# Side-chain substitutions in a minibinder against peptidase S51

The starting design was a 64-residue minibinder directed at peptidase S51 from the Terrabacteria group. Its first strand paired with a strand of the target, while its helix and C-terminal loop lay against a largely hydrophobic surface alongside. All structures and effects on binding were computed, not measured.

Target sequence: MKLLLTDSGIKNASIQDVLVDLLGKPIAESSAWMRESGLAELLPSLPDMVYVGLSAGSVVMTPRVGEEFVGWKPPAGGDRALGVVDVSIFPHLDHPACPDNTMAAAERWAARITGPAYAIDEQTAIKVAGGAVEVVSEGHWKLF

Starting binder sequence: FHSGAVLYDAGSTQPVYEFEADDEDDEVTYRVYRRDDDGNLVEVSPDDPVFISFKNLFRPFARI

Folding the sequences together gives this model.
Amino acid sequence: MKLLLTDSGIKNASIQDVLVDLLGKPIAESSAWMRESGLAELLPSLPDMVYVGLSAGSVVMTPRVGEEFVGWKPPAGGDRALGVVDVSIFPHLDHPACPDNTMAAAERWAARITGPAYAIDEQTAIKVAGGAVEVVSEGHWKLF
Amino acid sequence: FHSGAVLYDAGSTQPVYEFEADDEDDEVTYRVYRRDDDGNLVEVSPDDPVFISFKNLFRPFARI
Repeated sequence: MKLLLTDSGIKNASIQDVLVDLLGKPIAESSAWMRESGLAELLPSLPDMVYVGLSAGSVVMTPRVGEEFVGWKPPAGGDRALGVVDVSIFPHLDHPACPDNTMAAAERWAARITGPAYAIDEQTAIKVAGGAVEVVSEGHWKLF
Repeated sequence: FHSGAVLYDAGSTQPVYEFEADDEDDEVTYRVYRRDDDGNLVEVSPDDPVFISFKNLFRPFARI
């Protein structure tokens, strides 16, 4: 499975170009990263697909989102998600509609995260393919 | 806020599934679309296992 985990969708040409590139490459590169999940059981062809996430759709692919981002407690526990990727995402960095999503808030969140922790703005996406993680951005972001 | 996901099949530039979660007026609305055999994007029933799985997956985080 190849993933393009966006904050706010395909907001710029850099993110669009990465999507086009992902769609043109063989899916066999991503099959080794399939994790067992409820979603994978419902869509048997999912390991051979390209997944493009937007906001919650990106964050649900991470191992944990952070308790500050949980609006409704799931049966599986507080802030746990699918863990399809090994990186964590702090979304909506410096977004006008999310005035609390500052870099300082991202630093506090990252201190509680195990593994690579990315804070991303609306012009940023994370590409996960072939066992590699790359940031695609026309805005700002930070790896902690 | 708008959250979602788009799934593409191998070697295709046309989405196979589109998932939407829209948070407006303290209500979250979920939509799921699938591409049929004619190439049309059609809405998936709320009773379909794919819709239910998507909603359950996104619901805790739909207000991010």

Binder Gly4, Val6 and Tyr8 formed backbone hydrogen bonds with target Leu54, Val52 and Val50, respectively. In the binder's helix, Phe58 rested against target Ala56, Gly57 and Val60, and Arg59 against target Trp72. The binder's tail followed, with Pro60, Phe61 and Ile64 all meeting the target. Each variant was built on the best design so far, termed the reference, and compared with it. Substitutions always refer to the binder.

## The paired strand, helix and tail

A variant combining Gly4 to Ala, Val50 to Ile and Phe58 to Trp was set against the starting design, and its predicted binding was superior. Ala4 kept the backbone bond to target Leu54, Ile50 lacked the contact that valine had made with target Leu43, and Trp58 covered the same target residues as phenylalanine. The larger ring may have filled that surface better, and alanine may have stiffened the strand, but neither was tested alone. This variant became the reference.

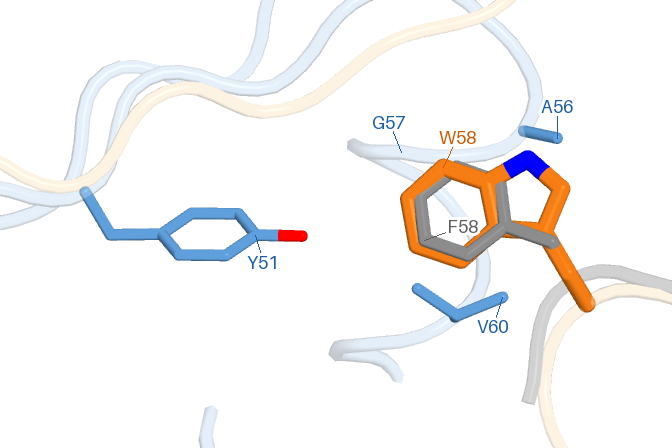
Phe58 to Trp beside target Tyr51, Ala56, Gly57 and Val60, with the old side chain in gray, the new one in orange and target residues in blue. Dashes in these pictures mark polar contacts in a single prediction; some don't hold up in repeat predictions, and the text doesn't count them.

Together, Leu7 to Thr, Arg59 to Ile and Phe61 to Leu greatly weakened predicted binding. Thr7 retained target Tyr51 but no longer reached Met49, and Leu61 lost target Asp79. Ile59 stayed against target Trp72 and hydrogen-bonded to it through the backbone, while binder Pro60 lost its contact there. The penalty could not be assigned to any one substitution.

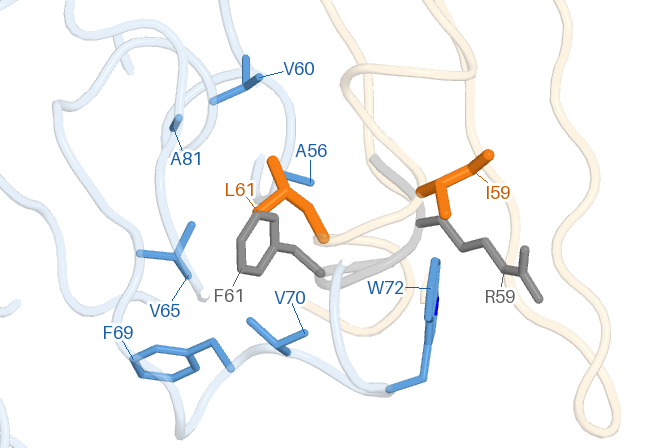
Phe61 to Leu and Arg59 to Ile, with target Val60, Val65, Phe69, Val70 and Trp72.

In the Ala4 to Ile variant, modelled recognition of the target was much poorer than in the reference. The backbone bond to target Leu54 persisted, but binder Phe1 and His2 lost their contacts with target Cys98 and Leu54. A bulky side chain here probably crowded the interface and displaced the start of the strand.

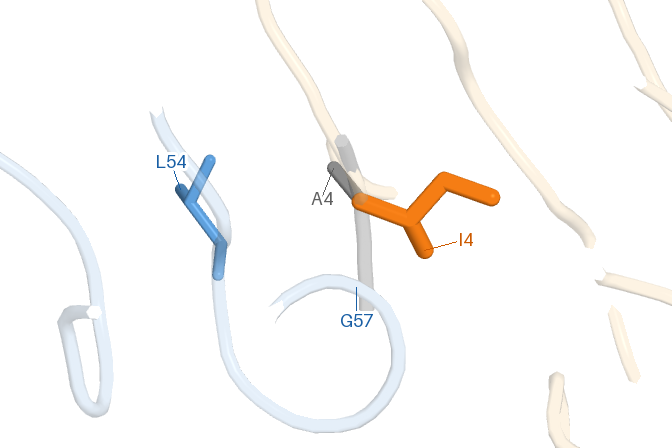
Ala4 to Ile, with target Leu54 and Gly57.

Phe61 to Leu was assessed alone, and the binder was predicted to underperform the reference. Leucine still touched target Val60 and Val65 but fell short of Asp79, suggesting that the longer, flat ring filled this site better. The loss was milder than in the earlier combination, so Thr7, Ile59 or both had probably added to that penalty.

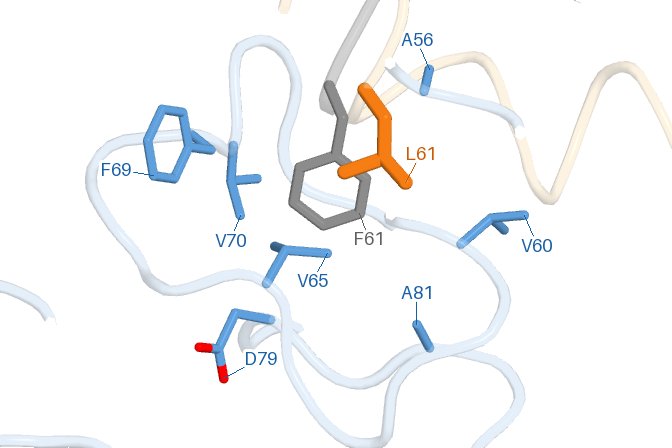
Phe61 to Leu, with target Val60, Val65, Phe69, Val70 and Asp79.

The computed binding of the Arg59 to Val variant was far inferior to that of the reference. Valine only grazed target Trp72, and neighbouring binder Pro60 lost its backbone hydrogen bond to target Gly71. Arginine can lie along an indole ring, whereas valine is short, branches at its β-carbon and favors helices less. Either the lost reach or a distorted helix end could have contributed.

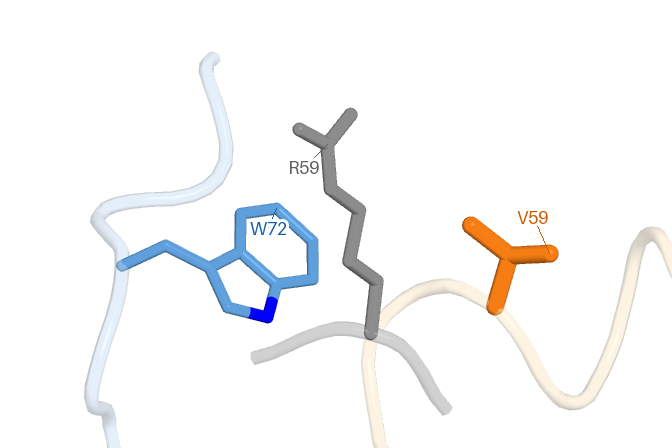
Arg59 to Val, with target Trp72.

Ala4 to Ser left predicted binding essentially as it was. The backbone bond to target Leu54 remained, and no other contact changed. Given the isoleucine result, small size appeared to matter more here than polarity. Alanine was retained.

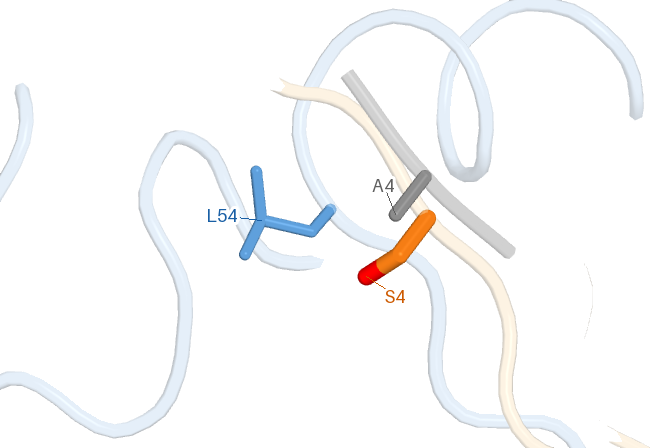
Ala4 to Ser, with target Leu54.

With Tyr8 changed to Ile, predicted recognition was about equal to that of the reference. Isoleucine gave up side-chain contact with target Val50 and Val52, but kept Leu23 and the backbone bond to Val50. An aliphatic residue well suited to strands thus seemed adequate here, although tyrosine stayed in the reference.

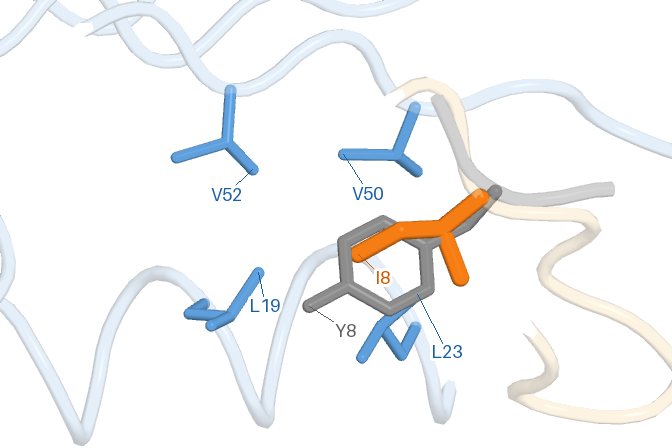
Tyr8 to Ile, with target Leu19, Leu23, Val50 and Val52.

A binder carrying Tyr8 to Met, Ala10 to Tyr and Arg59 to Val was computed to underperform the reference by a wide margin. Met8 lay against target Leu19 and Leu23. Tyr10 spread over target Lys2, Pro26 and Asp48 through Val50, and hydrogen-bonded to the backbone of Ile27, while Val59 made no lasting contact. Since Val59 alone had been very costly, the other substitutions could not be judged, except that their new contacts did not rescue it.

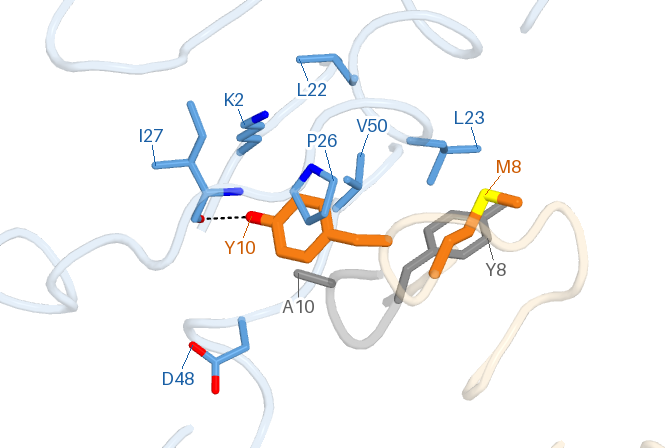
Ala10 to Tyr and Tyr8 to Met, with target Lys2, Leu23, Pro26, Ile27, Asp48 and Val50.

The variant with Ala4 to Leu, Tyr8 to Trp and Ile64 to Ala showed far inferior predicted binding. The binder shifted on the target, and its first three residues lost contacts. Leu4 and Trp8 kept their backbone bonds, with Trp8 touching target Leu19 and Leu23, but Ala64 no longer reached target Phe69 or Pro91. Crowding at position 4 and an unfilled site at position 64 were both plausible causes.

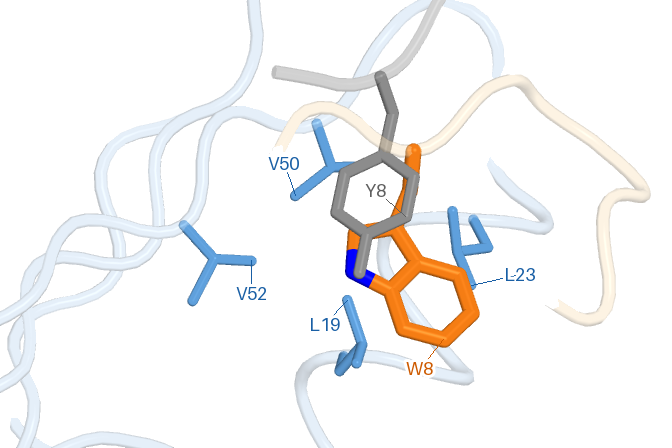
Tyr8 to Trp, with target Leu19, Leu23, Val50 and Val52.

Arg59 to His had no clear effect on computed binding. Histidine maintained the contact with target Trp72, and binder Val28 and Arg63 also came against that residue as Pro60 left it. Imidazole, like the guanidinium group of arginine, is planar and can stack on an indole, which may explain why it served where valine had not. Arginine was kept.

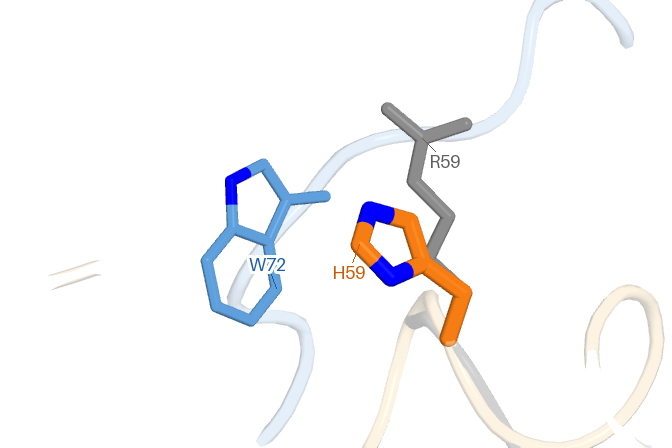
Arg59 to His, with target Trp72.

When Phe1 to Gln, Trp58 to Phe and Arg59 to Ala were combined, modelled recognition was poorer than in the reference. Gln1 merely brushed target His92 and Cys98, Phe58 lacked the contact with target Ala56, and Ala59 did not reach target Trp72. Binder Pro60 again lost its bond to target Gly71. The decline was smaller than with Val59 alone, hinting that valine's branching carried a cost of its own, though the accompanying substitutions left this uncertain.

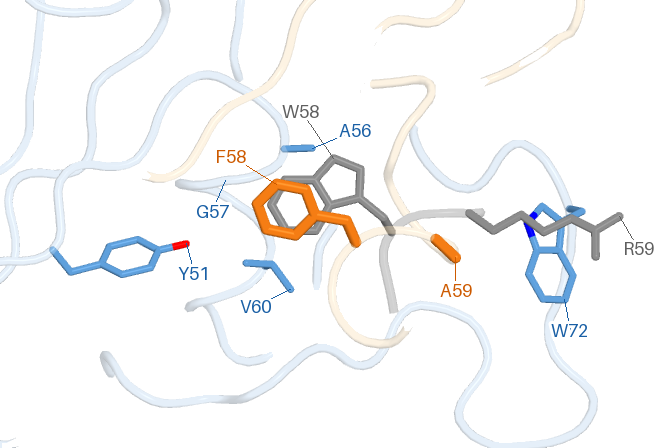
Trp58 to Phe and Arg59 to Ala, with target Ala56, Gly57, Val60 and Trp72.

## The termini and the flank of the helix

Phe1 to Arg was assessed next, and the binder was predicted to outperform the reference. Phenylalanine had leaned on target Cys98, whereas arginine hydrogen-bonded to the backbone of target Ala97. With no other contact altered, a long, flexible hydrogen-bond donor appeared to suit this loop better than a hydrophobic ring. This variant became the new reference.

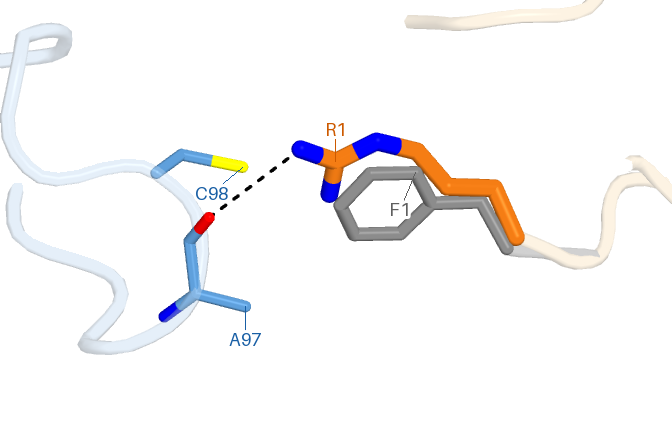
Phe1 to Arg, with target Ala97 and Cys98.

The Arg63 to Asn variant was indistinguishable from the new reference in predicted binding. Arg63 had made no persistent contact. Asparagine hydrogen-bonded to the backbone of target Gly71, and binder Ile64 gained a backbone bond to target Ser55. These bonds may only have replaced ones made with water, and the substitution was not adopted.

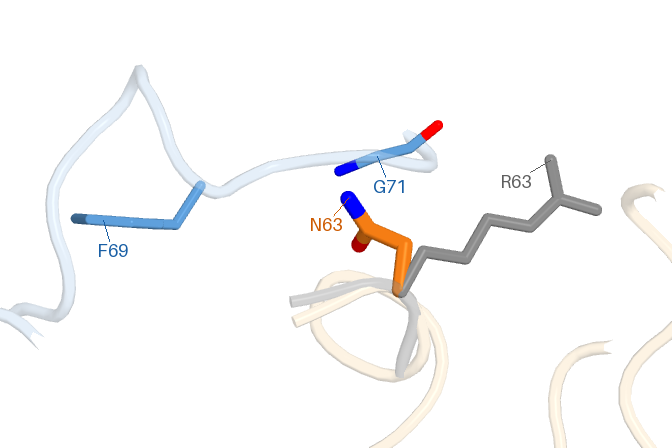
Arg63 to Asn, with target Phe69 and Gly71.

Reverting Ile50 to Val left modelled binding about the same. In this reference, Ile50 touched target Leu39. Valine did not, and binder Phe19 and Ser53 also lost contacts with target Leu39 and Gly38. This flank therefore seemed to contribute little, and the first improvement more likely came from Ala4, Trp58 or both. Isoleucine remained in place.

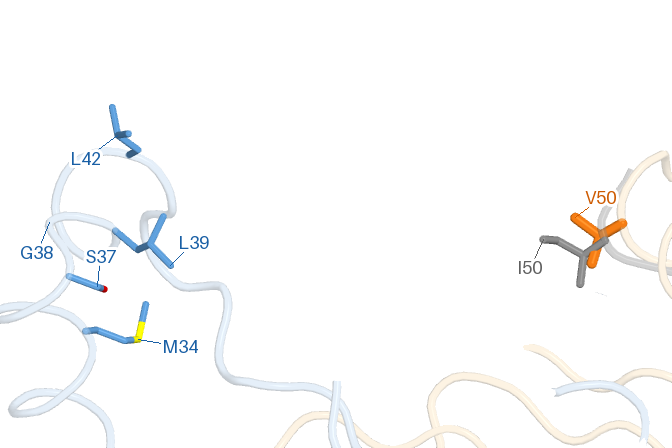
Ile50 to Val, with target Met34, Gly38, Leu39 and Leu42.

In the Phe61 to Glu variant, computed recognition was much poorer than in the reference. The residue left target Val65 and Asp79 for Val70 and Trp72, and formed a backbone bond with Gly71. A carboxylate is ill suited to a hydrophobic site bordered by an aspartate, which probably explained both the move and the penalty.

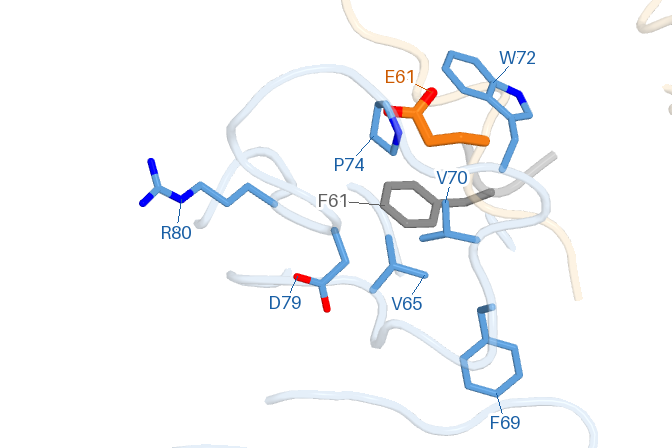
Phe61 to Glu, with target Val65, Val70, Trp72 and Asp79.

## Strand side chains and the C-terminal pocket

With Val6 changed to Ala, the binder was predicted to perform like the reference. Both residues made the backbone bond to target Val52 with no steady side-chain contact, so this position appeared to act mainly through its main chain. Valine was retained.

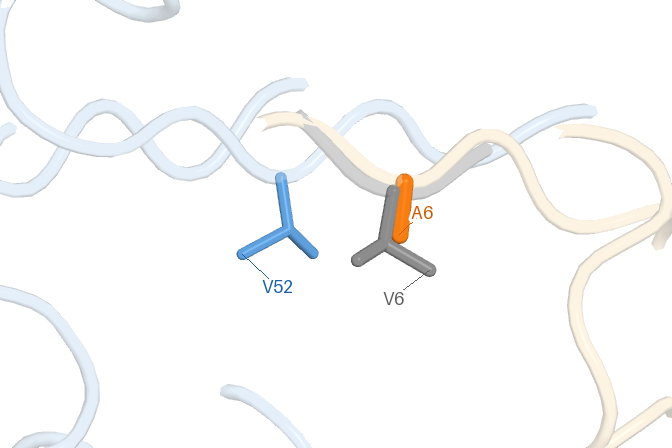
Val6 to Ala, with target Val52.

The Ala4 to Leu variant was far inferior to the reference in computed binding. The bond to target Leu54 survived, while contacts changed farther away, with binder Ala10 moving from target Asp48 to Pro26. The contacts did not directly explain the loss, but the agreement with isoleucine suggested too little room at position 4. This substitution could also have accounted for the earlier combined variant containing Leu4.

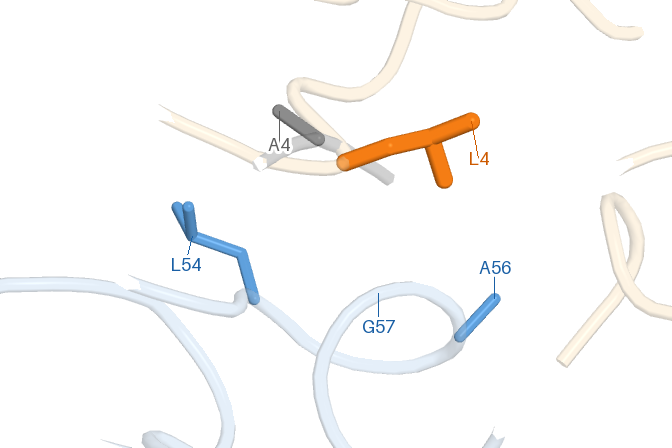
Ala4 to Leu, with target Leu54, Ala56 and Gly57.

Ile64 to Phe sharply weakened predicted binding. The ring kept target Phe69 and Pro91 and also reached Ala56, Val59 and Val65, while binder Pro60 lost contact with target Pro74. The added contacts may have reflected an overfilled pocket that pushed the tail out of position.

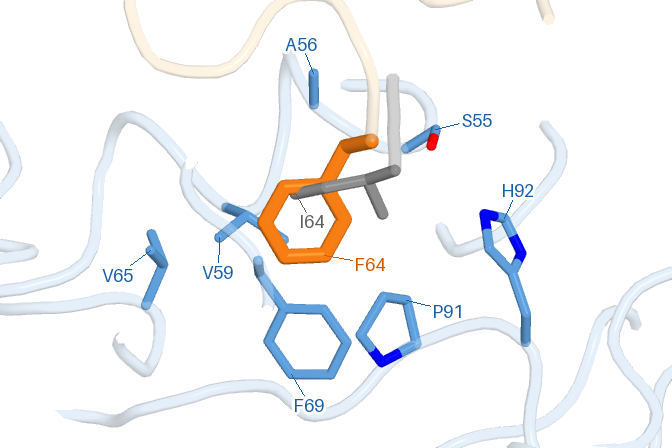
Ile64 to Phe, with target Ala56, Val59, Val65, Phe69 and Pro91.

## The interface as a whole

The best design carried Phe1 to Arg, Gly4 to Ala, Val50 to Ile and Phe58 to Trp. Its predicted binding was far better than that of the starting design, and its interface was modelled with confidence.

Final binder sequence: RHSAAVLYDAGSTQPVYEFEADDEDDEVTYRVYRRDDDGNLVEVSPDDPIFISFKNLWRPFARI

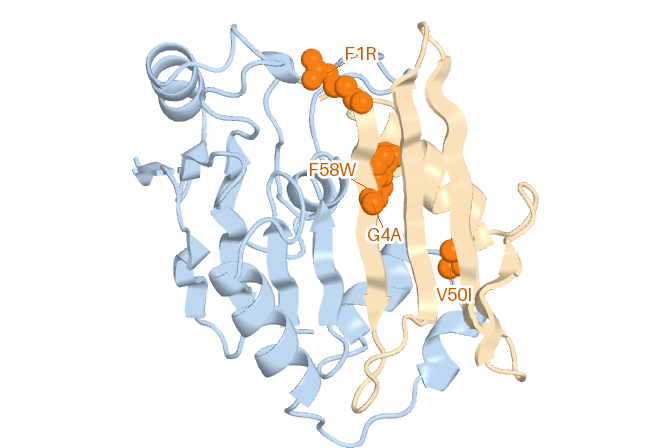
The final complex, with the target in pale blue, the binder in pale orange and side chains that differ from the starting design as orange spheres.

The predictions favored a binder strand paired through positions 4, 6 and 8 with target Leu54, Val52 and Val50. Position 4 called for a small side chain, alanine or serine, rather than leucine or isoleucine. Position 6 accepted valine or alanine, and position 8 tyrosine or isoleucine. At position 1, arginine reaching the backbone of target Ala97 was preferred to phenylalanine.

In the binder's helix and tail, the predictions favored arginine or histidine at position 59 against target Trp72, phenylalanine at 61 beside target Val65, and isoleucine at 64 against target Phe69 and Pro91. Tryptophan at 58, over target Ala56, Gly57 and Val60, belonged to the best design, although its benefit was never isolated. Positions 50 and 63 tolerated the substitutions tried. Besides bulk at position 4, the choices to avoid were valine at 59, leucine and especially glutamate at 61, and phenylalanine at 64, where additional contacts came with much weaker predicted binding.